Scientist: The target is a restriction endonuclease from Caldanaerobacter subterraneus: MTGKEFESFIYDLFERMGYSVRLTPSSRDQGIDLIATKNGLSIGIQAKRYSTKVSNKAIQEAVAGMKYYNLSKVIVITNNYFTKSAIQLAEANEIILWDRTILTEKIRDFYS

The starting binder is a nanobody, numbered sequentially: EVQLVESGGGLVQAGGSLRLSCVASGIDFKGRFAAWYRQPPGNERDWVATIVGSWIAYADSVKGRFTVSRDNAKNTLYLQMNSLEPEDTATYYCWDMLEGIWGQGTLVTVSS

Predicted starting complex, target first:
């Protein structure tokens, strides 16, 4: 499964959760792949389909994207896990992290 | 102990059909991010299809010919393969995201 298919899956997941979802413009790396809106609240989403743990570089990109899109809430989602440095940086910048464990829980909740 | 066991492989003539099964034990396939991969002789494993609940995606090379499904009562993932061609010859593997495990594979040989 490519990164594009993973983004499409995350798009579907947030629609099932009741969000109105849009893709961000295609041009490179503003750090946010999707914007999900519900009840006037917009959440930025970075979807990382990695064979290895997600590093702090992804978090740095998400922080930049949060500022670019003027978002108060951003989630970085992966089918893997985060490095210790990524977790520390996310906590320092109030970035929400969904690792494999959390993603699996969401799948159980919304895909049955 | 978590285990995935593929079956249903064999020799089939081009244009024929074959149905593969993947039986899971130690986990419940319901609500799981599961996939089929294949490894042609002397090549890397290629993605074939992914299923997450009712969400399904296929590689372009198999769209319209292959169908993935799941029987939760039997804890089994299926791959229905129609209009088989010699390039479909490979060992087919079942994969589960949460456990990060593979089955042992089942060989499919398509003869002209």
């Amino acid at each position: 499964m490519t990164g594009k298919e993973f983004e499409s899956f995350i798009y579907d997941l947030f629609e099932r959760m009741g969000y109105s979802v849009r893709l961000t413009p295609s041009s490179r790396d503003q750090g946010i792949d999707l914007i999900a809106t519900k009840n006037g609240l917009s959440i930025g989403i970075q979807a990382k389909r990695y064979s290895t743990k997600v590093s702090n570089k992804a978090i740095q990109e998400a922080v930049a994207g949060m500022k670019y899109y003027n978002l108060s809430k951003v989630i970085v989602i992966t089918n893997n896990y985060f490095t210790k440095s990524a977790i520390q940086l996310a906590e320092a910048n109030e970035i929400i992290l969904w690792d494999r464990t959390i993603l699996t829980e969401k799948i159980r909740d919304f895909y049955s | 102990e978590v285990q995935l066991v593929e079956s249903g492989g064999g020799l089939v003539q081009a244009g024929g059909s074959l149905r593969l099964s993947c039986v899971a034990s130690g986990i419940d396939f319901k609500g799981r991010f599961a996939a089929w991969y294949r490894q042609p002789p002397g090549n890397e494993r290629d993605w074939v299809a992914t299923i997450v609940g009712s969400w399904i995606a296929y590689a372009d090379s198999v769209k319209g010919r292959f169908t993935v499904s799941r029987d939760n009562a039997k804890n089994t993932l299926y791959l229905q393969m129609n209009s088989l061609e010699p390039e479909d010859t490979a060992t087919y593997y079942c994969w589960d995201m949460l456990e990060g495990i593979w089955g042992q594979g089942t060989l499919v040989t398509v003869s002209s």

Colleague: Every structure and effect on binding here is computed, not measured.

Scientist: Take R to F at binder position 32 in CDR1, with T to M at 50 in CDR2. R32 grazes target I107, and T50 rests against target M1. True or false: predicted affinity rises.

Colleague: False; it falls. The candidate has no reliable pose, so contacts can't tell us which replacement is responsible. The starting design remains the parent.

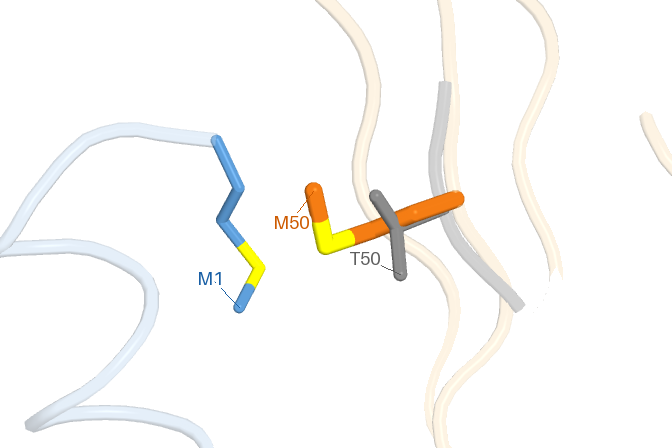
T to M at 50 near target M1, overlaid on the parent's pose, with the old side chain gray, the new orange and target residues blue. In every panel, a dashed line is a polar contact in that particular model; a bond that most other predictions lack is treated as absent in the text.

Scientist: Try L to E at 98 in CDR3, where leucine contacts target T104. Would modelled binding be weaker or stronger?

Colleague: Stronger, most likely. E98 keeps that contact and forms a salt bridge with target R108, while binder A57 gains contact with target E5. The charge pairing probably explains the improvement. This becomes the parent.

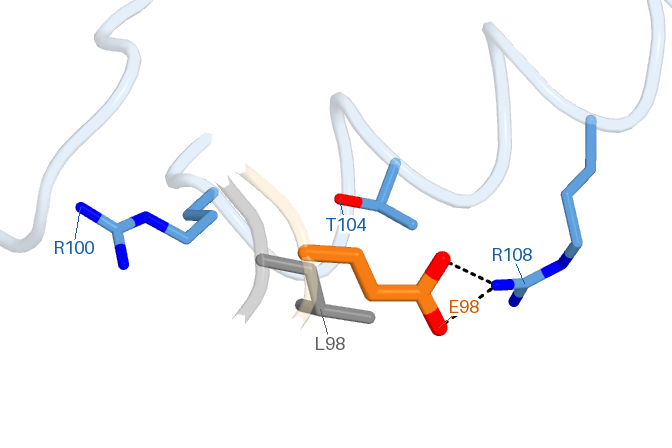
L to E at 98, with target R100, T104 and R108.

Scientist: Now R to L at 32, F to W at 33 and M to F at 97. R32 has no steady contact. F33 lies against target M1, F9 and I107; M97 meets target N79, R100 and L103, with a backbone hydrogen bond to R100. Predicted gain, loss or neutral?

Colleague: A large loss. No dependable pose emerges, and this candidate alone can't separate the three effects.

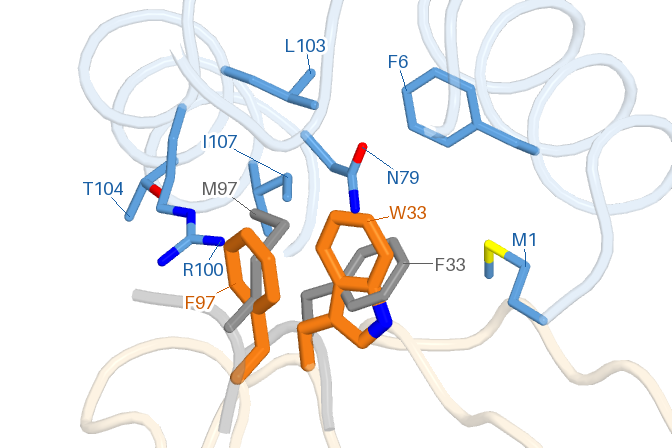
F to W at 33 and M to F at 97, with target residues including M1, F6, N79 and I107.

Scientist: Does F to I at 33 alone, replacing the ring against target M1, F9 and I107, enhance predicted affinity?

Colleague: No, it is greatly diminished, and the placement becomes uncertain. Isoleucine is hydrophobic too, but probably lacks the reach and broad face to cover this patch.

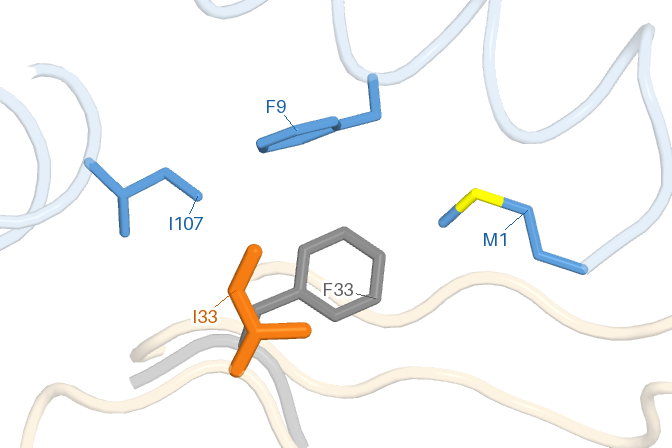
F to I at 33, with target M1, F9 and I107.

Scientist: True or false: R to L at 32 by itself boosts predicted affinity. The arginine has no consistent partner on the target.

Colleague: False; it drops sharply, with no trustworthy pose. Contacts don't explain this, though R32 might support the shape of CDR1. This replacement could also account for the earlier triple's loss.

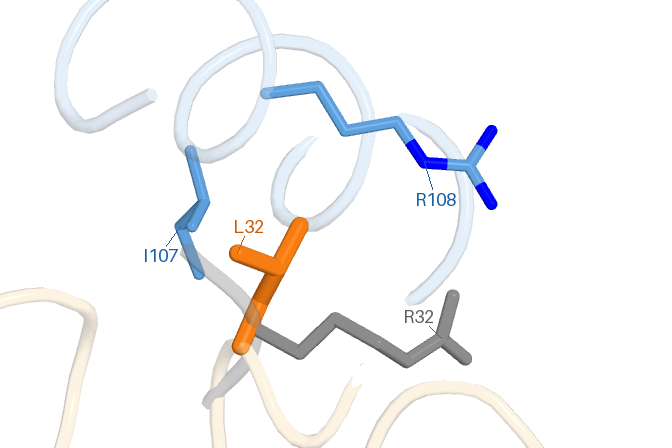
R to L at 32, with target I107 and R108.

Scientist: Consider V to L at 52, M to D at 97 and G to Y at 100. V52 contacts target F9 and Y111, M97 meets target N79, R100 and L103, and binder G100 skims target R100. Weaker or stronger in the model?

Colleague: Much weaker, most likely, and without a settled pose. Aspartate may sacrifice nonpolar packing, or the larger residues may crowd the site; none is isolated.

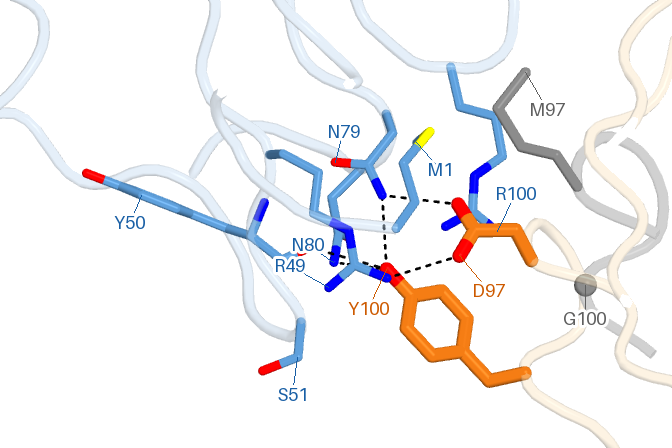
M to D at 97 and G to Y at 100, with target residues including R49, N79 and R100.

Scientist: How would you label the prediction for G to M at 31, a CDR1 glycine brushing target I107 and Y111: gain, loss or neutral?

Colleague: A heavy loss. The binder has no clear placement. Perhaps a side chain doesn't fit there, or the loop needs glycine's backbone freedom.

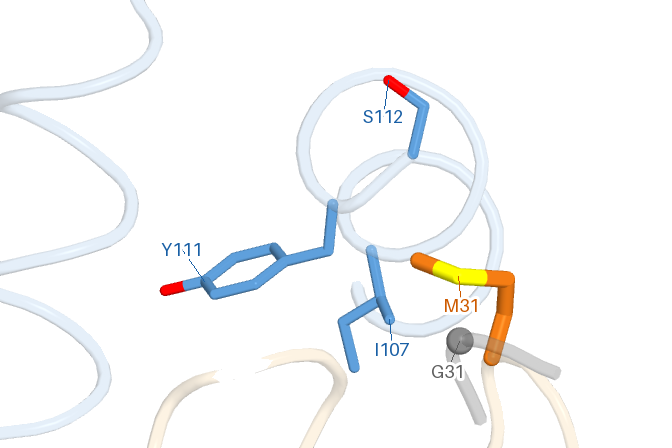
G to M at 31, with target I107, Y111 and S112.

Scientist: Pair A to T at 57 in CDR2 with M to F at 97. A57 touches target E5, and M97 sits against target N79, R100 and L103. Is computed affinity enhanced?

Colleague: No, far lower. Without a credible pose, the contacts offer no explanation, and the result speaks only for this pair on this parent.

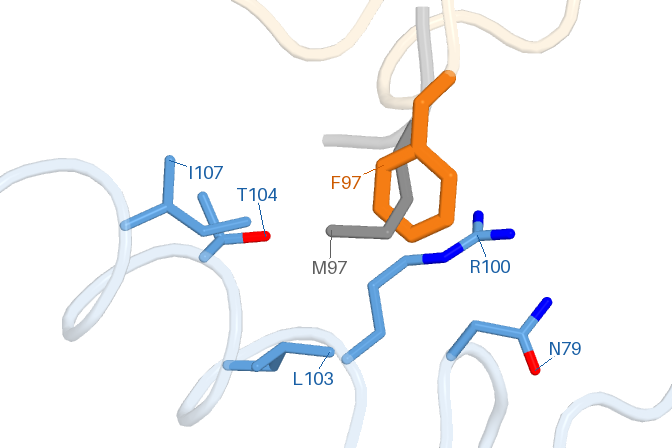
M to F at 97, with target N79, R100, L103, T104 and I107.

Scientist: Take K to R at 30 and V to T at 52. K30 hardly reaches target S112, while V52 nestles against target F9 and Y111. True or false: expected affinity improves.

Colleague: False; it falls steeply, leaving the pose unresolved. Threonine's hydroxyl may suit those aromatic neighbors poorly, but the arginine could also contribute.

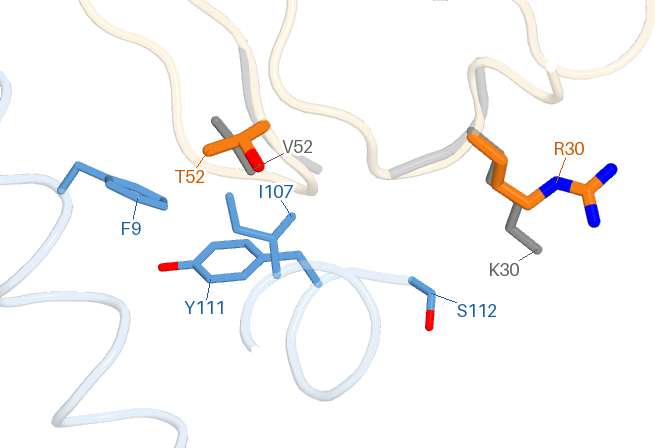
V to T at 52 and K to R at 30, overlaid on the parent's pose, with target F9, I107, Y111 and S112.

Scientist: What about G to A at 53 with G to S at 100? These glycines lightly touch target Y111 and R100, respectively. Is predicted binding weaker or stronger?

Colleague: Far weaker, with no convincing pose. Even small side chains restrict a backbone, which might matter in either loop.

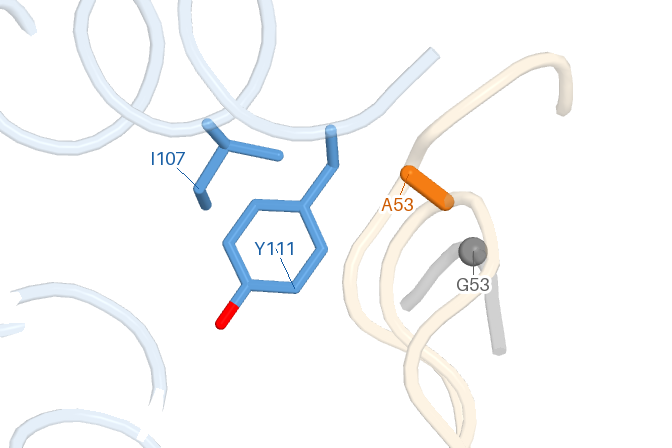
G to A at 53, with target I107 and Y111.

Scientist: Combine F to W at 33, S to D at 54 and M to F at 97. F33 contacts target M1, F9 and I107, S54 hydrogen-bonds to target R16, and M97 meets target N79, R100 and L103. Gain, loss or neutral in the model?

Colleague: A large gain, giving a new parent. W33 keeps M1 and I107, leaves F9, and reaches target F6 and N79. D54 forms a salt bridge with R16. F97 trades L103 for I107, keeping N79 and the backbone hydrogen bond to R100. Broader rings and the charge pair plausibly help, but none earns individual credit. Both aromatic replacements appeared in the earlier losing triple, so context matters.

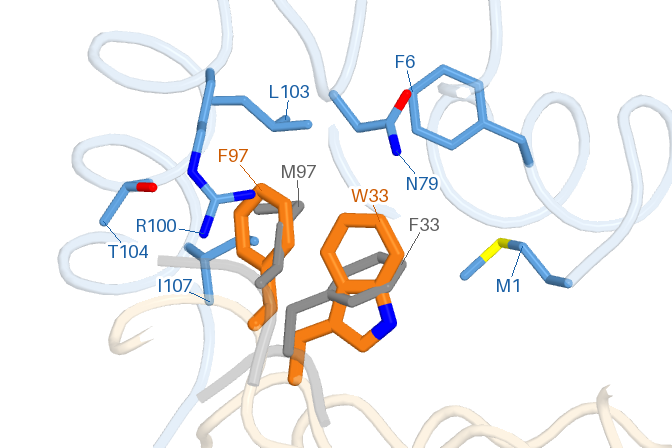
M to F at 97 and F to W at 33, with target residues including M1, F6, N79, R100 and I107.

Scientist: Does G to L at 53 enhance predicted affinity? That CDR2 glycine just skirts target Y111 and S112.

Colleague: No, it is sharply diminished, and the pose is unreliable. Both candidates that replace G53 lose, suggesting a tight space or a turn that needs glycine.

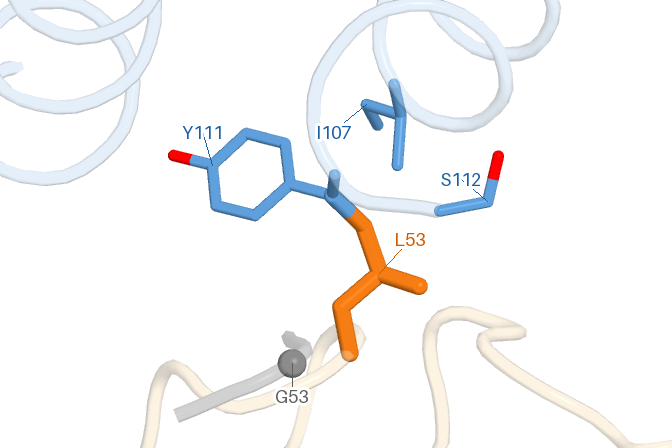
G to L at 53, with target I107, Y111 and S112.

Scientist: True or false: E to R at 98 raises modelled affinity. E98 contacts target T104 and pairs with target R108.

Colleague: False; it goes down. R98 still touches T104, but the salt bridge disappears. Binder W55 and A57 also lose target E5, and F97 loses target I107. Since glutamate outperforms both leucine and arginine, negative charge beside R108 seems to matter.

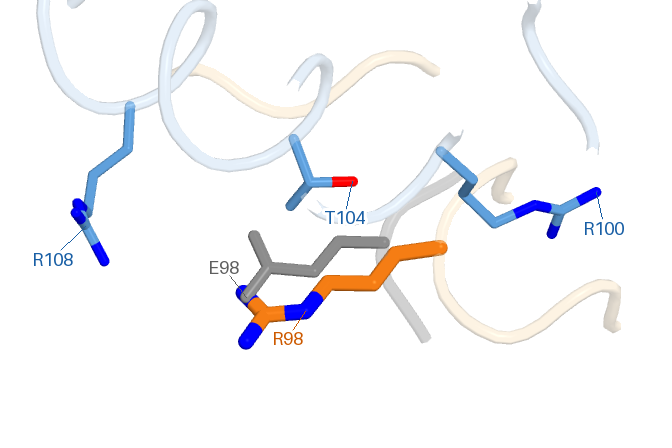
E to R at 98, with target R100, T104 and R108.

Scientist: Would Y to F at 58, where the CDR2 tyrosine only grazes target E5, be predicted to bind more weakly or more strongly?

Colleague: Probably neither; roughly equal. F58 is just as peripheral, so the hydroxyl appears to contribute little. The parent keeps tyrosine.

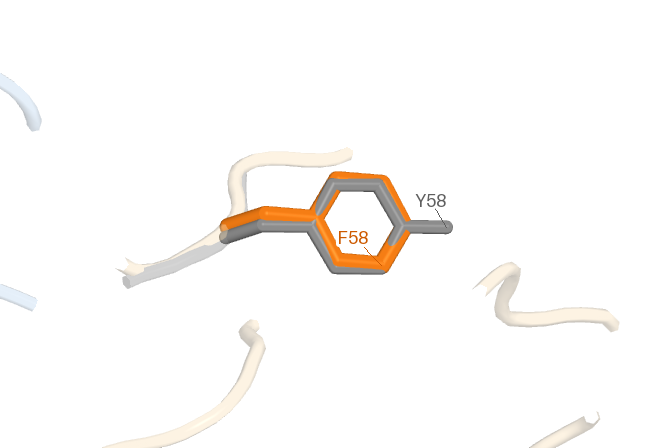
Y to F at 58, with no target residue close enough to draw.

Scientist: Take W to I at 33 and F to W at 97. W33 covers target M1, F6, N79 and I107; F97 contacts target N79, R100 and I107. Predicted gain, loss or neutral?

Colleague: A large loss, with no firm placement. It echoes the earlier result for isoleucine at 33, so tryptophan at 97 can't be judged separately.

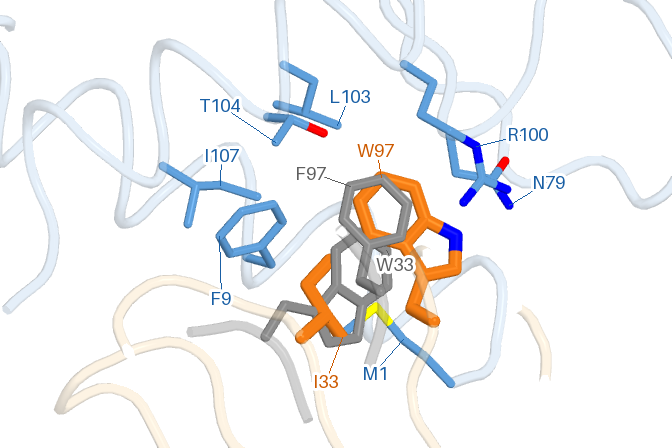
F to W at 97 and W to I at 33, with target residues including M1, F9, N79, R100 and I107.

Scientist: Does A to T at 57 with G to D at 100 enhance computed affinity? A57 touches target E5, and binder G100 grazes target R100.

Colleague: Yes, enhanced, and both are carried forward. T57 stays against E5, while binder W55 loses that contact. D100 remains marginal to target R100, with no salt bridge. Opposite charges might attract at a distance, but the contacts don't explain the gain. T57 and F97 now coexist, despite losing together on an earlier parent.

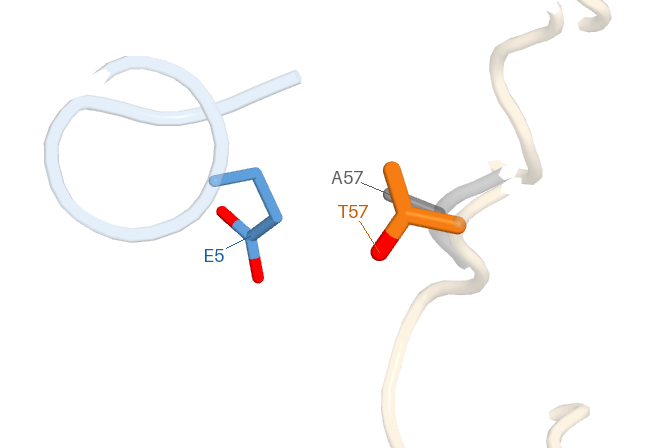
A to T at 57, with target E5.

Scientist: Which design is best overall?

Colleague: That last candidate, predicted to bind far better than the start, with a confidently modelled interface: EVQLVESGGGLVQAGGSLRLSCVASGIDFKGRWAAWYRQPPGNERDWVATIVGDWITYADSVKGRFTVSRDNAKNTLYLQMNSLEPEDTATYYCWDFEEDIWGQGTLVTVSS

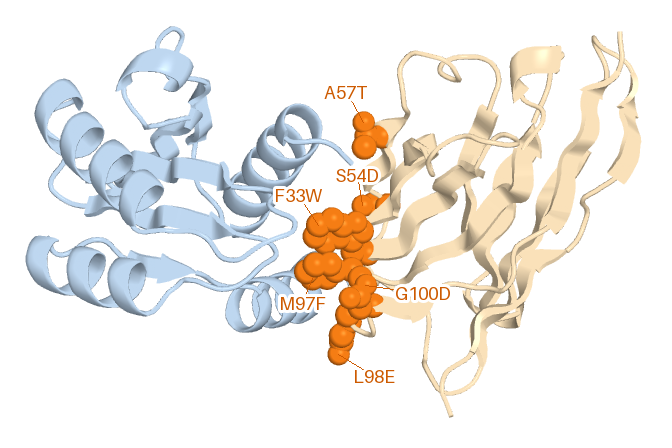
The final complex, with the target pale blue, the binder pale orange and side chains that differ from the start as orange spheres.

Scientist: What does this target want from a binder?

Colleague: The predictions favor a hydrophobic center flanked by acids. Aromatic W33 and F97 cover target M1, F6, N79, R100 and I107, with a backbone hydrogen bond from 97 to R100. Compact, nonpolar V52 meets target F9, I107 and Y111, while W55 spans target M1, S8, F9 and D12. Framework W47, along with T50 and T57, contacts target M1 and E5, and T50 hydrogen-bonds to M1's backbone. Acidic D54 and E98 pair with target R16 and R108.

The predictions argue against isoleucine at 33, positive charge at 98, bulk at glycines 31 and 53, and a hydrophobic replacement for R32, even though those last three positions make little direct contact.